# Substitutions in a minibinder against RNA polymerase subunit sigma-24

The target is RNA polymerase subunit sigma-24 from Pseudomonadota.

Target sequence: MIADEATLAQLMRQSQGGDKRAYTVLLDEAANWLSRYYSRRVPPHQQDDLVQEVLMAVHNKRDTWDASRAFLPWLAAIARYRWVDHLRKVYRTEADQLEDWDAPEESSEEAVLARLSLERLFVKLPEKQAEVIEMVKIEGLSIKEASAKSGQSESLVKVNIHRGLKKLGTLIEKAE

Starting binder sequence: GGERRMMRIIKESLRKTLKIGRLAEEGRSDEEIKEAIRELLRYGRRNRASLVLTADLLNLFVDSDNAARLFREVAEEMD

Predicted structure:
């Protein structure tokens, strides 16, 4: 069973205050969460390396994590960037290899604009739909975990993900 | 504008992503689905944030265990 957001955030706050046992538990729970996150995204033999890389990032950034912010979205963002680095390997033979994957800063402006454009569309979804899409599809929670966190039944979580993604697709197609 | 260009990129990436989903739902062959996955991955832009966007669309809109398995198989072929 994966620890919930409140538990992980509490462990991280305790570790920032010097509690080494809380930190050990946090890293173990984060490793479990990351293994589930990567299970549908990368081959099994590559998962341990990615989990270790993300745990190193958590370690390096532990004192700078903003305790007013949710832990799982922060962890998921790190995991997503490492997943993109993994995808760089996939592109090497199919897309004429990306020579400088950490591209110059001018190319990052396009990426920022793309994220802002998608985020603006995401905001237009009904809140109950956006909420569970983010939990399941972005943060990597199971349907059961999203149900517990959102207060929606598992059936309603599934329905709202389906409806929300359909609406998001329509919004993307209509955007100018 | 950059915003209009980025919106066009998002639209085309979504169309390719939805094609993968449709092929999986239709029960098309593994190789047909893999080729659609390769097409989406080749379409992705070369900078990190554009690939994050492409990965987000793939993750959001491809809800098929078969497509996920085939994505992992394509990734293994690239190693």
């Amino acid at each position: 069973m994966i620890a919930d957001e409140a538990t992980l955030a509490q462990l991280m706050r305790q570790s920032q205050g010097g509690d080494k046992r809380a930190y050990t538990v946090l890293l173990d729970e984060a490793a479990n969460w990351l293994s589930r996150y990567y299970s549908r995204r990368v081959p099994p033999h590559q998962q341990d390396d990615l989990v270790q890389e993300v745990l190193m990032a958590v370690h390096n950034k532990r004192d700078t994590w903003d305790a007013s912010r949710a832990f799982l979205p922060w962890l998921a963002a790190i995991a997503r960037y490492r997943w993109v680095d993994h995808l760089r390997k996939v592109y090497r033979t199919e897309a004429d290899q990306l020579e400088d994957w950490d591209a110059p800063e001018e190319s990052s402006e396009e990426a920022v604009l793309a994220r802002l454009s998608l985020e603006r569309l995401f905001v237009k979804l009904p809140e109950k739909q956006a909420e569970v899409i983010e939990m399941v599809k972005i943060e990597g929670l199971s349907i059961k975990e999203a149900s517990a966190k959102s207060g929606q039944s598992e059936s309603l979580v599934k329905v709202n993900i389906h409806r929300g993604l359909k609406k998001l697709g329509t919004l993307i197609e209509k955007a100018e | 504008g950059g915003e209009r260009r980025m919106m066009r990129i998002i639209k085309e990436s979504l169309r390719k992503t939805l094609k993968i989903g449709r092929l999986a739902e239709e029960g098309r062959s593994d190789e047909e689905i893999k080729e659609a996955i390769r097409e989406l991955l080749r379409y992705g832009r070369r900078n990190r944030a554009s690939l994050v966007l492409t990965a987000d669309l793939l993750n959001l809109f491809v809800d098929s265990d078969n497509a996920a398995r085939l994505f992992r198989e394509v990734a293994e072929e690239m190693d």

All structures and outcomes described here are computed predictions, unverified by measurement.

## L41F

Computed against the starting design, L41F is about neutral for binding. In the binder's second helix, leucine rests against target Y91 and hydrogen-bonds to it through the backbone. Phenylalanine keeps the packing but not the bond, and its ring appears to offer no net advantage. The starting design remains the best so far.

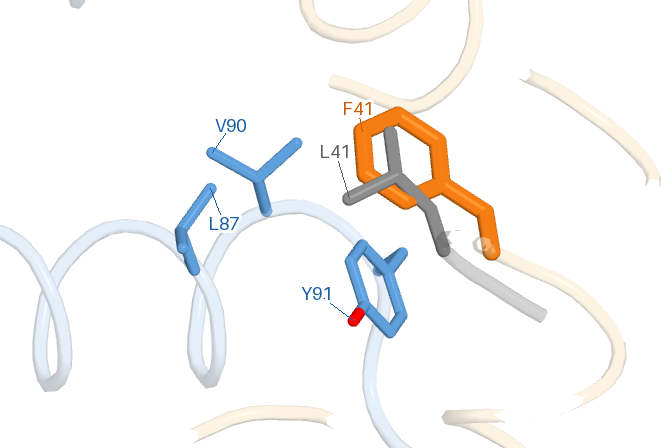
L41F, with the old side chain in gray, the new one in orange, and target L87, V90 and Y91 in blue. Only one of the repeated predictions is pictured each time, with dashes for its possible hydrogen bonds; the text goes by what most predictions agree on, which may be fewer bonds.

## F71I

With F71I included, the binder is expected to track the best design so far closely. Phenylalanine in helix 4 touches target R41, W83 and L87, whereas the smaller isoleucine has no lasting partner on the target. The contacts do not explain why this loss costs so little. F71 stays.

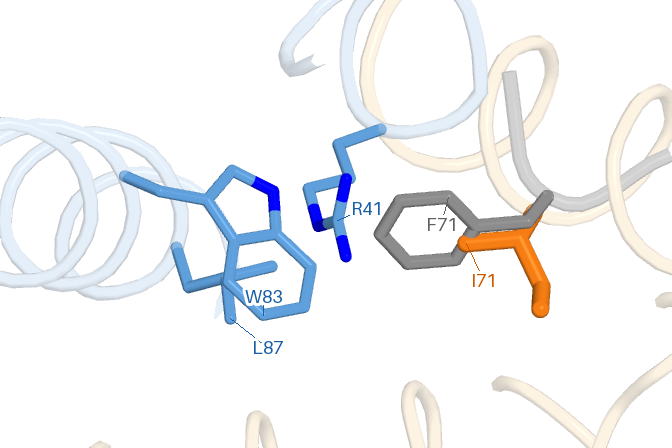
F71I beside target R41, W83 and L87.

## R5P

Predicted binding after R5P is about the same. The substitution removes a salt bridge from helix 1 to target E110. Proline usually disrupts helices, but may be tolerated this near the start of the chain. It is not adopted.

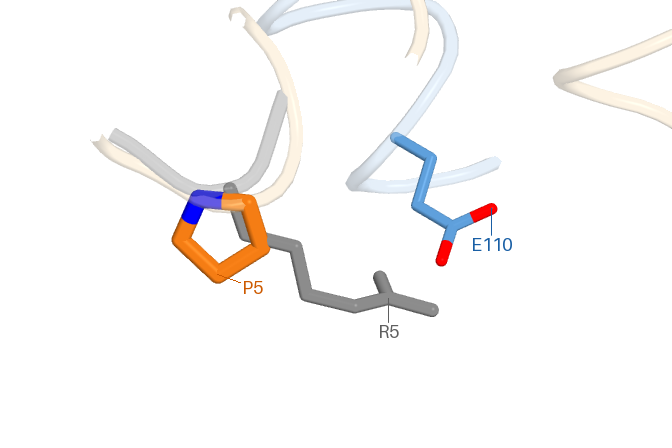
R5P beside target E110.

## R72W

Carrying R72W, the binder forms a predicted interaction far stronger than that of the best design so far. Arginine in helix 4 lies against target V42 and P43 and hydrogen-bonds to the backbone of target S39. Tryptophan retains that packing, bonds instead to the backbone of target R40, and also reaches target R41 and L87.

The broad indole ring plausibly suits this site because it covers nonpolar surface between a target loop and helix while still donating a hydrogen bond. The binder also shifts, bringing its I10 onto target L118 and its L53 onto target A114, so part of the gain may arise elsewhere. This mutant becomes the best design so far.

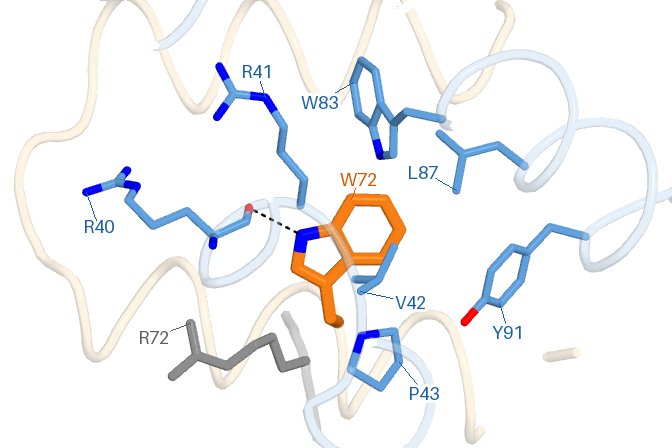
R72W among target R40, R41, V42, P43 and L87.

## E3Y

Computed against the R72W design, E3Y is strongly negative for binding. Glutamate in helix 1 forms a salt bridge with target R120, while tyrosine leans on target S117. Binder R48 also loses its salt bridge to target E110. The lost charge, the added bulk or these indirect changes could be responsible. E3 is retained.

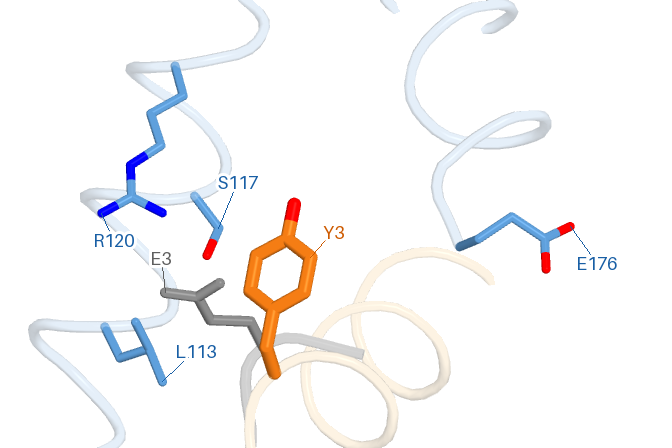
E3Y near target L113, S117, R120 and E176.

## D79R

With D79R included, the binder is predicted to outbind the best design so far. Aspartate at the binder's C terminus contacts target Y91. The longer arginine also reaches target V90, and binder E76 gains a hydrogen bond to target Y91. Arginine's aliphatic stem probably covers this nonpolar patch better.

The salt bridge from binder E3 to target R120 disappears here too, suggesting that its loss alone does not explain E3Y. D79R is carried forward alongside R72W.

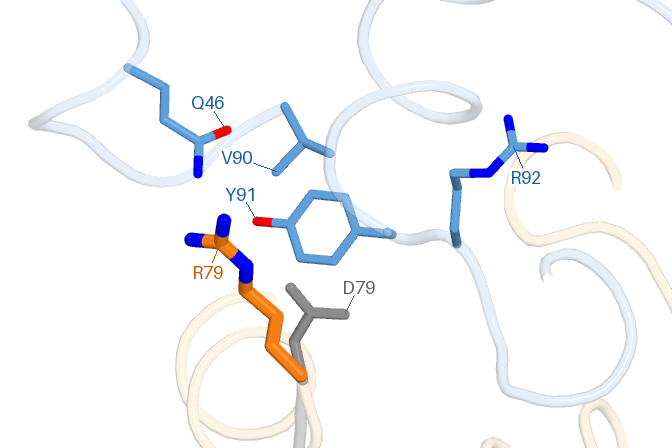
D79R near target Q46, V90, Y91 and R92.

## M6R

Modelled binding after M6R is essentially unchanged. Methionine in helix 1 sits against target E110, L113 and A114. Arginine preserves the nonpolar contacts with L113 and A114 and forms a salt bridge with E110, but binder L53 parts from target A114. Gains and losses may cancel, and M6 stays.

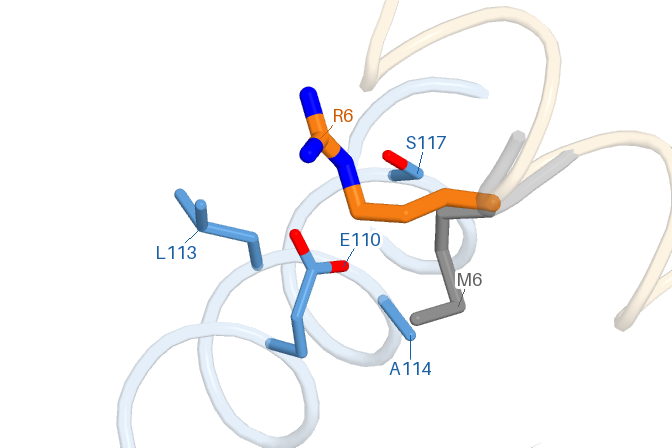
M6R beside target E110, L113, A114 and S117.

## A68S

Carrying A68S, the binder is predicted to interact far more weakly than the best design so far. Alanine in helix 4 fits against target R40, which serine only grazes. The binder moves, and its I10 leaves target L118. A polar hydroxyl may be a poor replacement for a snug methyl group. The substitution is dropped.

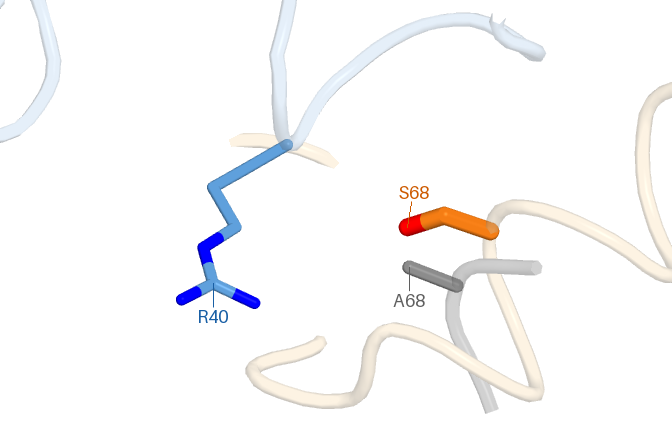
A68S beside target R40.

## A75V

Computed against the best design so far, A75V is very unfavorable for binding. Alanine in helix 4 makes only glancing contact with target Y91. Valine engages target L87 and V90, but the binder repositions and its I10 separates from target L118 and I172. The branched side chain may act as a wedge, adding local contact at the expense of the wider fit. A75 is kept.

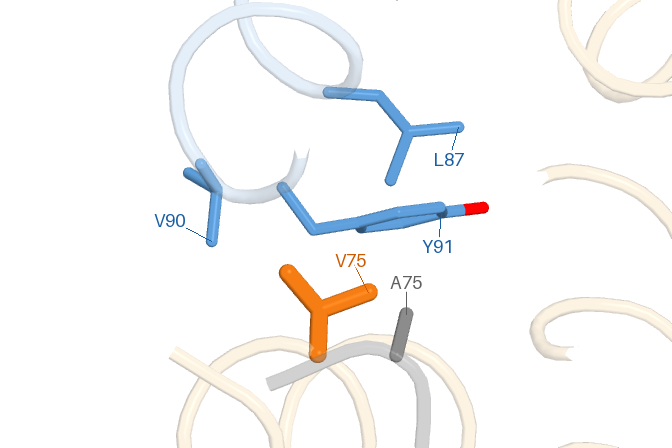
A75V near target L87, V90 and Y91.

## S64E

As long as S64E is present, the binder is expected to fall far short of the best design so far. Serine, in the loop before helix 4, hydrogen-bonds through its backbone to target R40. Glutamate finds no stable contact despite that nearby positive charge, and the binder shifts. The shape of this loop may matter more than charge pairing. S64 remains.

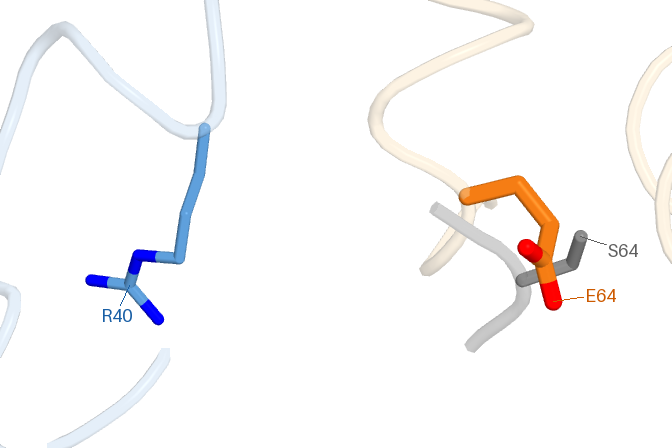
S64E beside target R40.

## L14A

Predicted binding after L14A is much weaker. Both leucine and alanine at this helix 1 position touch target I172, but the mutant settles differently: binder I10 loses I172, and binder K11 loses its hydrogen bond to the backbone of target A175. Leucine's bulk probably helps hold the helix in place, and it is retained.

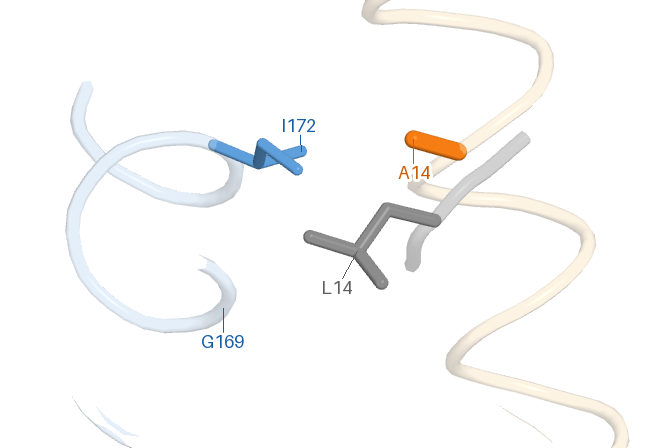
L14A beside target G169 and I172.

## L58Q

Carrying L58Q, the binder forms a modelled interaction that roughly matches that of the best design so far. Leucine in helix 3 only brushes target R40, and glutamine makes no persistent target contact. With little interface at stake, a polar side chain seems acceptable. The substitution is not carried forward.

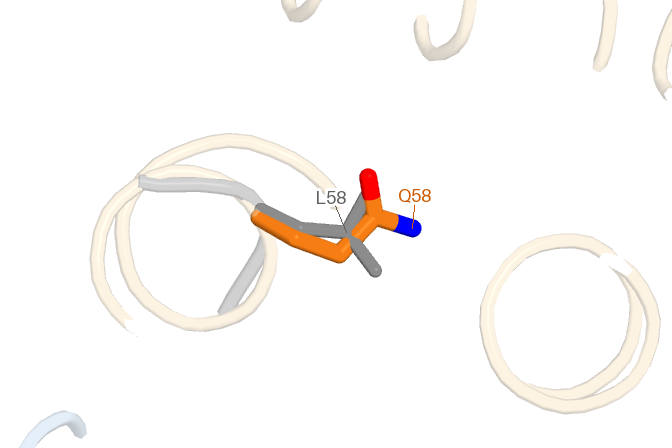
L58Q, with no target residue close enough to be drawn.

## R48V

Computed against the best design so far, R48V is strongly detrimental to binding. From the loop before helix 3, arginine forms salt bridges with target E99 and E110. Valine still touches E110 but cannot pair with either charge, and the binder changes position. This acidic patch appears to favor a long, positive side chain. R48 stays.

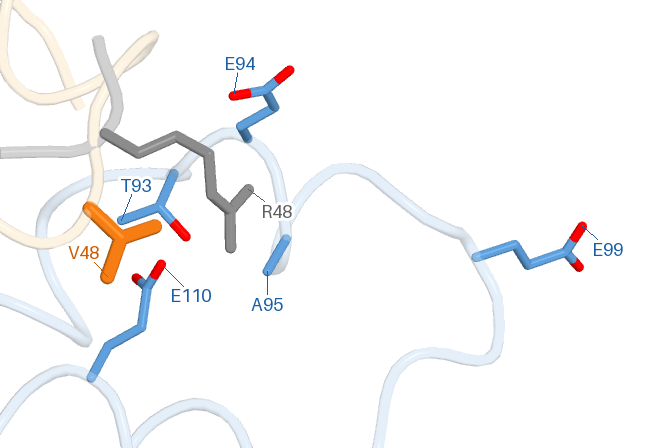
R48V near target A95, E99 and E110.

## K11W

With K11W included, the binder is predicted to underperform the best design so far by a wide margin. Lysine in helix 1 lies along target I172 and E173 and hydrogen-bonds to the target backbone at E173 and A175. Tryptophan extends the packing to target A175 and E176 but forfeits those bonds, while binder I10 loses target L118 and I172. Extra surface apparently cannot make up for these losses, so K11 is kept.

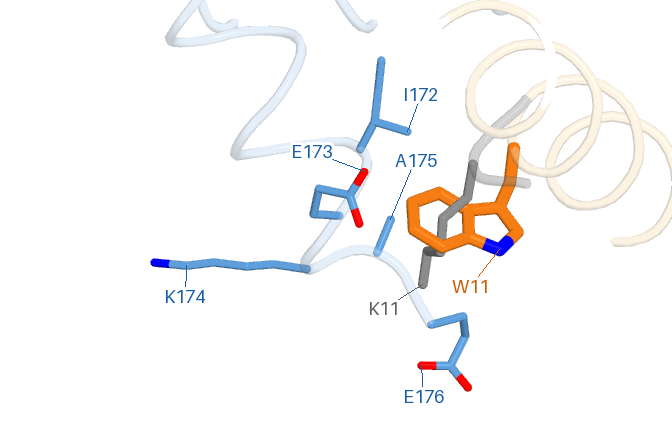
K11W beside target I172, E173, A175 and E176.

## V52F

Computed binding after V52F is far weaker. Valine in helix 3 nestles among target W83, V84 and L87. In a shifted complex, phenylalanine instead meets target R88, W101, S108, E110 and A111. The ring is probably too large for the site valine occupies. The substitution is set aside.

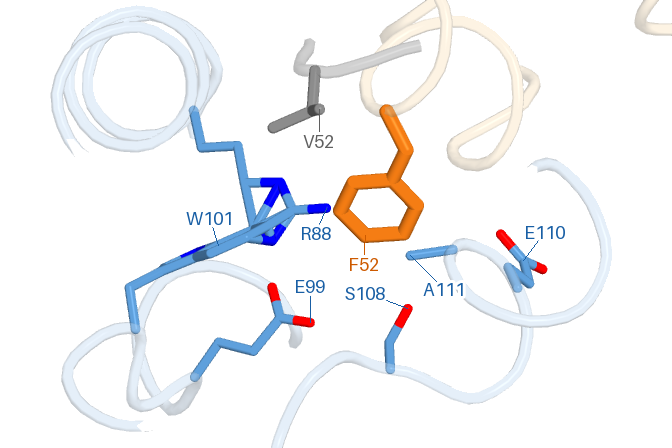
V52F, with the old binder laid onto the new pose, near target R88, W101, S108, E110 and A111.

## The resulting design

The best design overall carries R72W and D79R. It is predicted to bind far better than the starting design, and its interface is modelled with confidence.

Final binder sequence: GGERRMMRIIKESLRKTLKIGRLAEEGRSDEEIKEAIRELLRYGRRNRASLVLTADLLNLFVDSDNAARLFWEVAEEMR

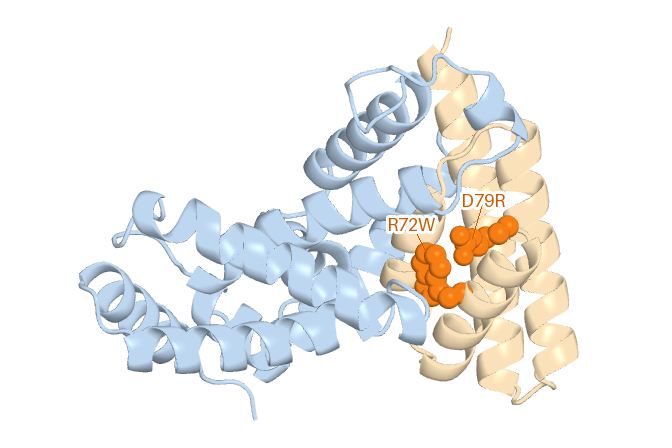
The final complex, with the target in pale blue, the binder in pale orange, and the side chains from R72W and D79R as orange spheres.

## What this target wants from a binder

The predictions favor tryptophan at binder position 72, spanning the target's R40–P43 loop and L87, and a long side chain such as arginine at position 79, against target V90 and Y91. They also favor positive side chains at binder position 48, facing target E99 and E110, and at position 11, within hydrogen-bonding reach of the target's C-terminal backbone.

Nonpolar positions on the binder appear to need matched sizes: leucine at 14 against target I172, valine at 52 against target W83, V84 and L87, and alanine at 68 and 75. Serine is favored over glutamate at binder position 64, and glutamate over tyrosine at 3. Binder positions 5, 6, 41, 58 and 71 tolerate the substitutions tried.

The predictions argue against adding bulk at binder positions 11, 52 or 75, trimming 14, making 68 polar, or replacing the arginine at 48 with a short, neutral residue. New local contacts seem to help only when the rest of the interface can accommodate them.